The target, a bacterial DUF3848 domain-containing protein, had this sequence: MTNEELNTKLYQQMSEELDEYKDELLSMPSAEALEHAYAYTVKQDIVLAMEELNLSDKQCKALLRESNPLEKVFERWENHESHYMDDIRDMIECTANEKCRDDFLKSERDSR

The starting design, a 78-residue minibinder, had this one: PSEAEALEEQAAELADMRRSTLRALNELRRRAAARGGGGEGSEEDRAIERFLQRMMRALRIESAGVLVQLVEVHNEEQ

Structure prediction before any mutation:
């Protein structure tokens, strides 16, 4: 198979997997819908990104060995997101430190 | 059209807007890479990129909301 054919096949398998997930979501109790709707929209973006990506033959073949390649990519994104609150803390601290430095520098100039 | 059909149409429209927005982002990034960065045009490109990234986020949130409504309609029609 050519590289283009491998990428198309992977995209098609992920698209089918996404459609199956939507069907599961529609059968879920409404109380759980928000979390799964967010997961669905992330999976939509993964499939959307596949339209523009050109993965290597090796990368395509590795993902095509999985029965659920879309879920595998989503699991990795989810694990990355588990650090979200640590990143938020870092952004708060870095912003505050930057403003403290600005205040110090301004005070230093004014006291001269 | 039924409430479910109207919501599915809205979801499809949001997905098309997300596709168009991602394509605009990718084209902007390709053009910026070709220029090598810097200068006044580079600053404008960064501003446009931030706007498109915020639009992608807003469209994703809206898509999730429509899907929640679809689940609610589907559950009520049982």

The site was a mostly helical stretch of the target, from Lys22 to Glu52. From the binder's first helix, Arg18, Arg19 and Arg23 formed salt bridges with target Asp45, Glu51 and Glu52, Leu22 lay against target Leu48, and Glu8 paired with target Lys22. From the second helix, Arg60 also reached Asp45, while Leu67, Val68, Val71 and His74 covered a largely nonpolar target patch that included Leu25, Leu26, Ala33, Leu34, Ala37 and Tyr40.

Every structure and binding effect described here was computed rather than measured. Each mutant of the binder was compared with the reference, meaning the best design up to that point.

With threonine in place of Ser42, the complex was predicted to form about as readily as before. Neither side chain, on the second helix, kept a lasting contact with the target, so the extra methyl group presumably had nothing to act on.

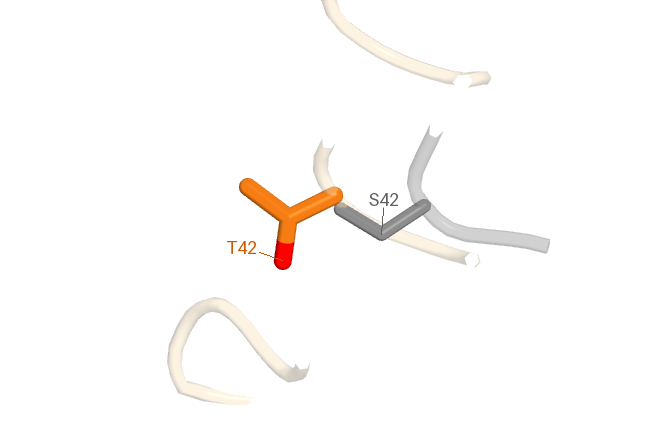
Threonine in place of Ser42, with no target residue near enough to draw; close-ups show the old side chain in gray, the new in orange and target residues in blue. Dashes in these pictures mark polar contacts in a single prediction; the description keeps to bonds found in a majority of the models.

Following the introduction of glutamine in place of Arg18 and alanine in place of Val68, predicted binding was greatly reduced. Arg18 had bridged to target Asp45 and hydrogen-bonded to Gln44 and the Thr41 backbone, while Val68 had rested on target Ala33 and Leu34. The mutant gave up both a charge and nonpolar bulk, and it could not be placed reliably on the target.

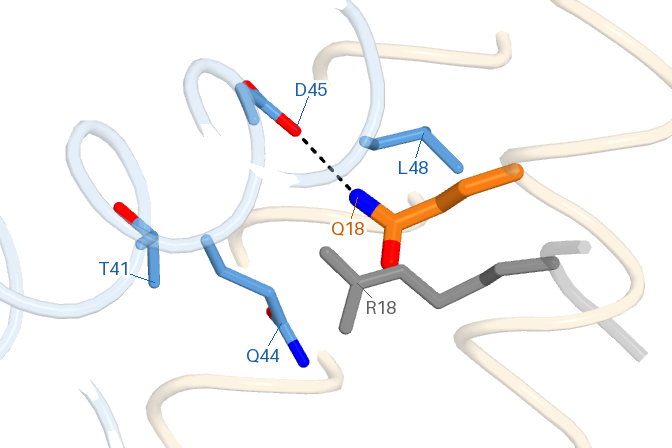
Glutamine in place of Arg18, beside target Thr41, Gln44, Asp45 and Leu48.

The mutant with leucine in place of Arg18 and aspartate in place of Leu70 showed far poorer predicted binding. Again no dependable binding arrangement emerged. Leucine cannot form a salt bridge, and aspartate put a charge where Leu70 had grazed the target's nonpolar Leu26. Either could have been costly.

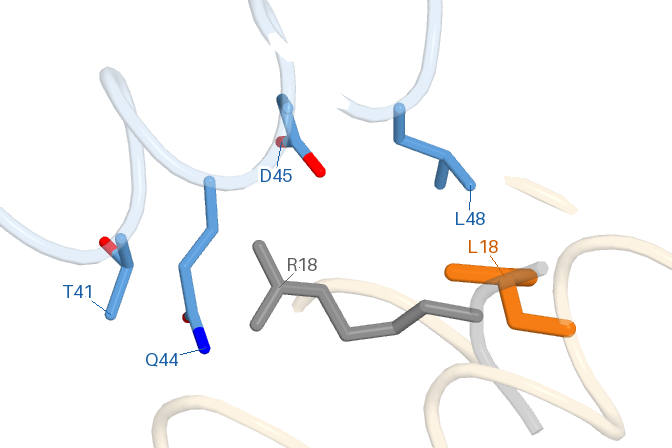
Leucine in place of Arg18, overlaid on the earlier design's pose, with target Thr41, Gln44, Asp45 and Leu48.

Relative to the reference, lysine in place of Arg18 with arginine in place of Glu76 seemed to leave modelled complex formation unaffected. Lysine kept the bonds to target Asp45 and Gln44 and leaned on Leu48, although binder Leu22 lost its hold on that leucine. Position 76 stayed clear of the target. A positive charge at 18 thus appeared sufficient, even without arginine's broad guanidinium group.

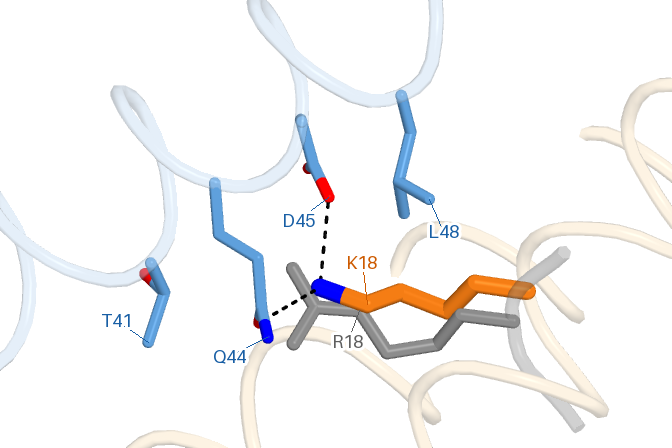
Lysine in place of Arg18, near target Thr41, Gln44, Asp45 and Leu48.

With asparagine in place of Arg18 and threonine in place of Ala64, the complex was expected to form much less readily. Its geometry was too uncertain to assign contacts. Asparagine is short and neutral, which again pointed to the missing charge, but threonine might also have crowded target Ala37 and Thr41, which Ala64 had only brushed.

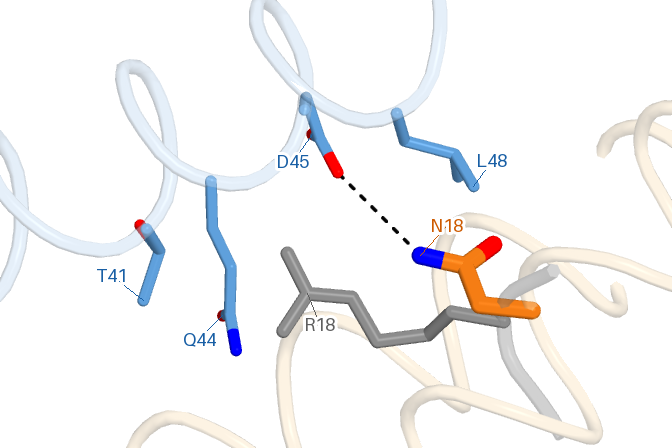
Asparagine in place of Arg18, with target Thr41, Gln44, Asp45 and Leu48.

After leucine was put in place of both Arg19 and Val71, predicted binding fell sharply. Position 19 lost its salt bridge to target Glu51. Val71 had nestled among target Leu25, Leu26, Ser30 and Ala33, whereas the longer leucine held only Leu26, suggesting a poor fit. The two effects could not be separated.

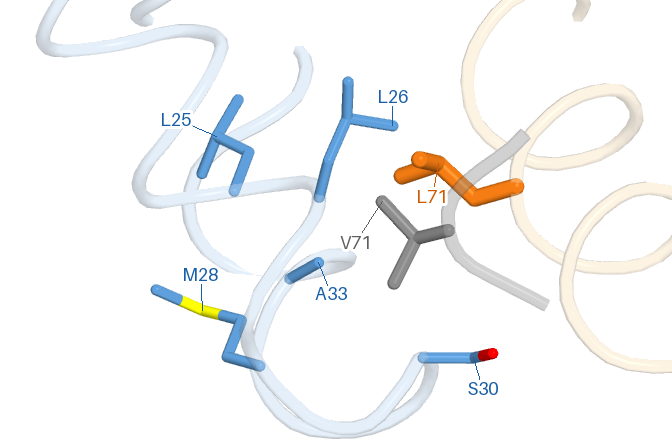
Leucine in place of Val71, among target Leu25, Leu26, Met28, Ser30 and Ala33.

The mutant carrying valine in place of Leu22 showed essentially unchanged predicted binding. The shorter side chain no longer reached target Leu48, so that contact was apparently dispensable, or was offset by small shifts such as binder Leu70 settling onto target Leu26.

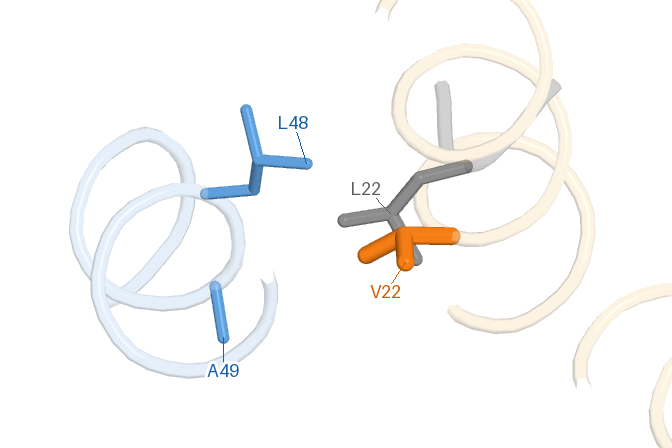
Valine in place of Leu22, opposite target Leu48 and Ala49.

Compared with the reference, lysine in place of Arg19 with phenylalanine in place of Val71 seemed to disfavor the modelled complex. Lysine preserved the salt bridge to target Glu51, though binder Arg23 lost its own. The aromatic ring touched target Leu25, Leu26 and Ala33 but not Ser30. Excess bulk at 71 was a plausible cause, although the lysine could not be cleared.

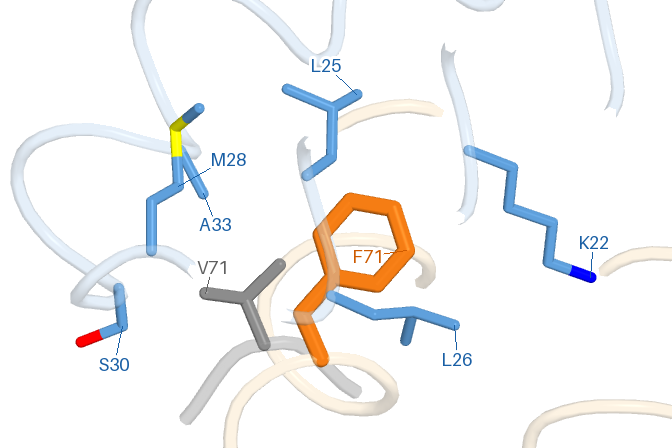
Phenylalanine in place of Val71, with target Lys22, Leu25, Leu26, Met28, Ser30 and Ala33.

Given phenylalanine in place of Ile61, the binder was predicted to form its complex about as readily as the reference. From the second helix, the ring reached target Tyr38, which isoleucine had not. An added contact did not necessarily make a better design.

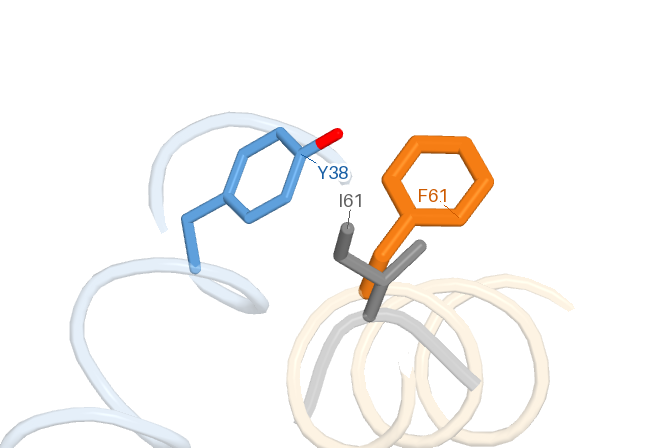
Phenylalanine in place of Ile61, next to target Tyr38.

Following the introduction of glutamine in place of Arg23, predicted binding was enhanced, and this mutant became the reference. The contacts did not explain the gain: salt bridges to target Glu51 and Glu52 gave way to a glancing touch on Glu52. Exposed salt bridges can be worth little, since the charges must shed water to pair.

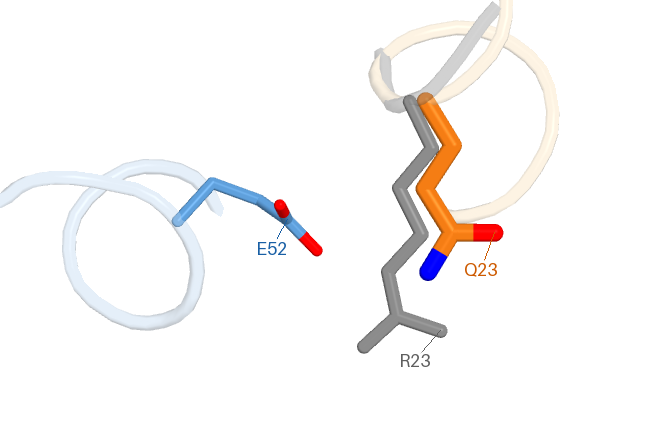
Glutamine in place of Arg23, near target Glu52, with the old binder overlaid on the new pose.

The mutant with lysine in place of Arg18 and glutamate in place of Arg57 showed no real change in predicted binding, and was not kept. Lysine again maintained the bonds to target Gln44 and Asp45. Arg57 had made no stable contact, whereas glutamate lay against target Tyr38 and hydrogen-bonded to it, with no net benefit in this pairing.

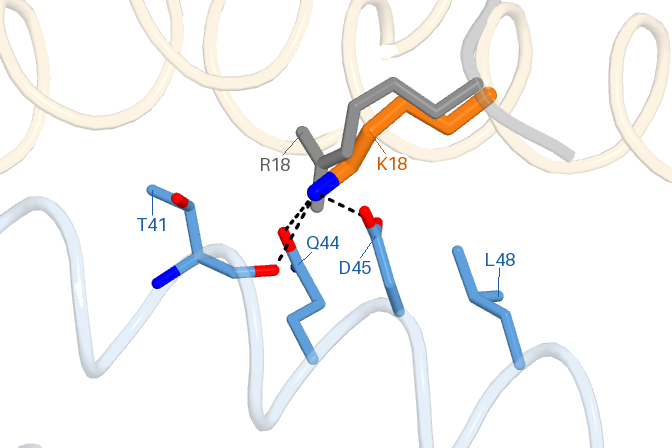
Lysine in place of Arg18 in the Gln23 binder, with target Thr41, Gln44, Asp45 and Leu48.

Against the reference, isoleucine in place of Leu67 with tryptophan in place of Val71 seemed to strongly disfavor complex formation in the model. Isoleucine still met target Tyr40, but tryptophan kept only Leu26, losing Leu25 and Ala33. Binder His74 also left target Leu26, and binder Glu8 parted from target Lys22. The large indole probably wedged the surfaces apart, though it was not tested alone.

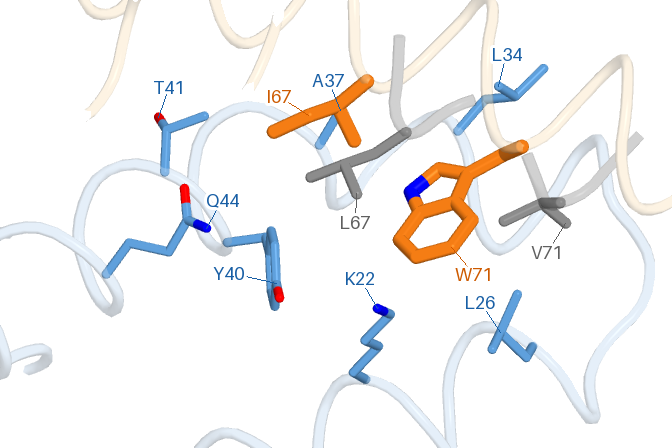
Tryptophan in place of Val71 and isoleucine in place of Leu67, with target Lys22, Leu26, Leu34, Ala37, Tyr40, Thr41 and Gln44.

With lysine in place of Met17 and glutamate in place of Arg57, the complex was predicted to form more readily, and both replacements joined Gln23 in the reference. Position 17, on the first helix, did not engage the target before or after. Glu57 again packed against target Tyr38 and hydrogen-bonded to it, as a carboxylate can with a tyrosine hydroxyl. Since the same glutamate had brought no gain alongside Lys18, the credit belonged to the pair.

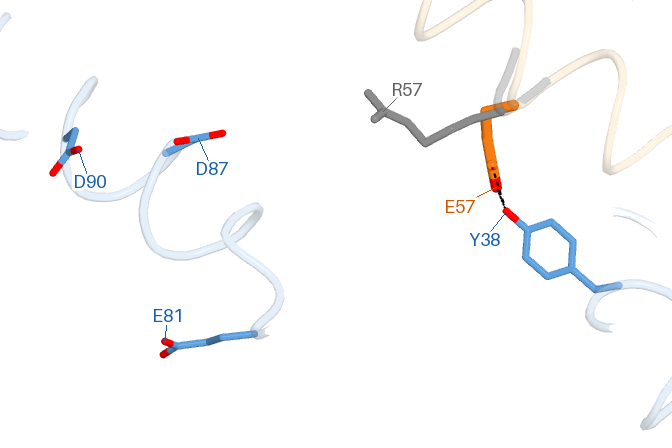
Glutamate in place of Arg57, with target Tyr38, Glu81, Asp87 and Asp90.

After isoleucine was put in place of Leu22 and lysine in place of Gln23, predicted binding was essentially unaltered. Isoleucine sat more closely against target Asp45 and Leu48. Lysine rested on target Glu52, to which glutamine had by now formed a hydrogen bond. Restoring a positive charge at 23 brought no evident harm, so charge alone seemed not to explain glutamine's earlier advantage.

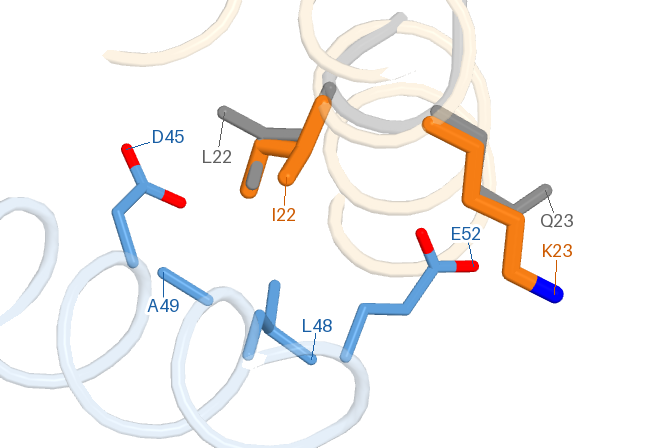
Isoleucine in place of Leu22 and lysine in place of Gln23, facing target Asp45, Leu48, Ala49 and Glu52.

The mutant with glutamine in place of Arg19 and serine in place of Glu57 showed poorer predicted binding. Glutamine stayed on target Leu48 but exchanged the Glu51 salt bridge for a neutral hydrogen bond. Serine, probably too short, lost target Tyr38 altogether. Either loss might have been responsible.

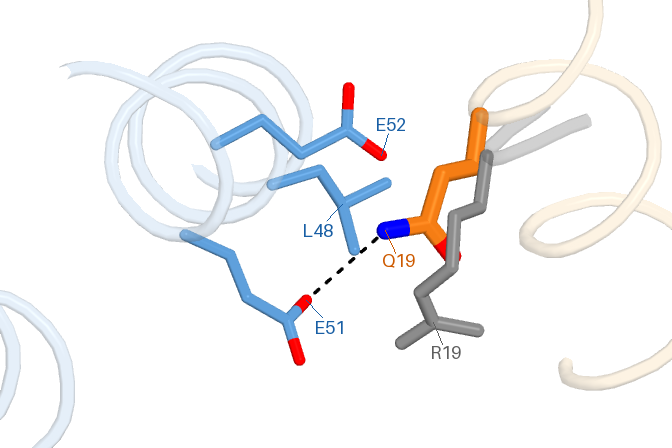
Glutamine in place of Arg19, beside target Leu48, Glu51 and Glu52.

Relative to the reference, asparagine in place of Arg60 seemed to disfavor the predicted complex heavily. Arginine had stretched along target Tyr38 and Thr41 and paired with Asp45, whereas asparagine only skimmed Thr41 and Asp45. Binder Glu57 lost its grip on Tyr38 too. This single replacement suggested that arginine's reach and charge supported the neighboring contacts as well as its own.

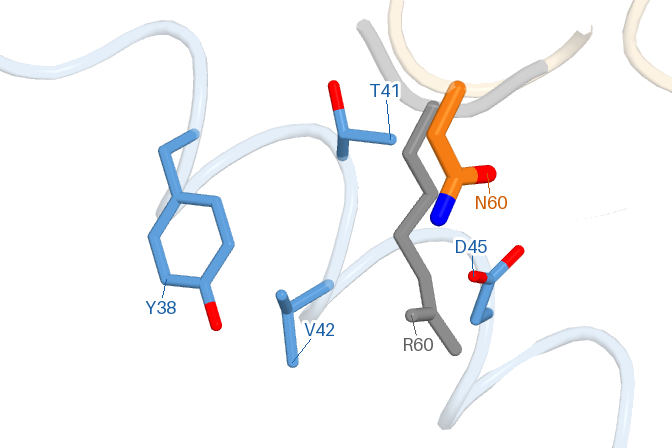
Asparagine in place of Arg60, with target Tyr38, Thr41, Val42 and Asp45.

With methionine in place of Glu9, the complex was expected to form about as readily, and the reference stood. Neither residue, on the first helix, made sustained contact with the target.

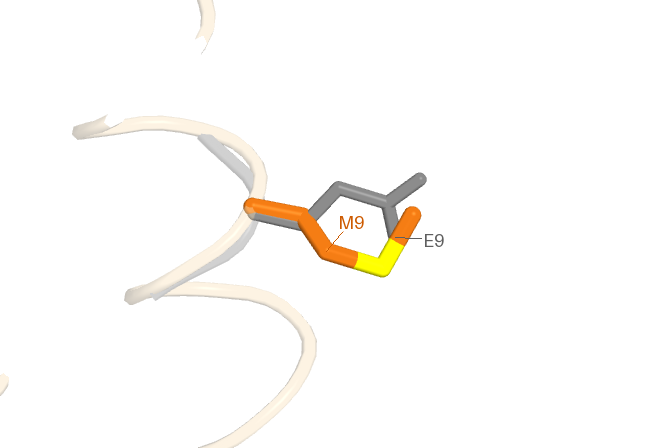
Methionine in place of Glu9, with no target residue close enough to show.

The best design overall carried lysine in place of Met17, glutamine in place of Arg23 and glutamate in place of Arg57. It was predicted to bind far better than the starting design, through a confidently modelled interface, and had this sequence: PSEAEALEEQAAELADKRRSTLQALNELRRRAAARGGGGEGSEEDRAIERFLQRMMEALRIESAGVLVQLVEVHNEEQ

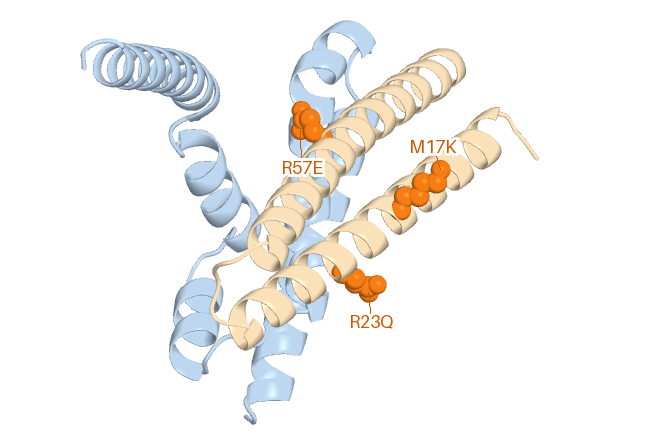
The final complex, with the target in pale blue, the binder in pale orange and the side chains that differ from the start as orange spheres.

The predictions favored a binder that met target Asp45 with two long, positive side chains: arginine at 60, and arginine or lysine at 18. They also favored keeping Arg19 across target Leu48 and Glu51, glutamine rather than arginine at 23 near target Glu52, and Glu57 against target Tyr38, accompanied by Lys17. Over the target's nonpolar patch, the preferred designs retained Ala64, Leu67, Val68, Leu70 and especially the compact Val71. Binder positions 9, 22, 42, 61 and 76 tolerated the replacements tried. The changes to avoid were a short, neutral residue at 60 and, on the evidence of paired replacements only, an uncharged residue at 18 or 19 or anything bulkier than valine at 71.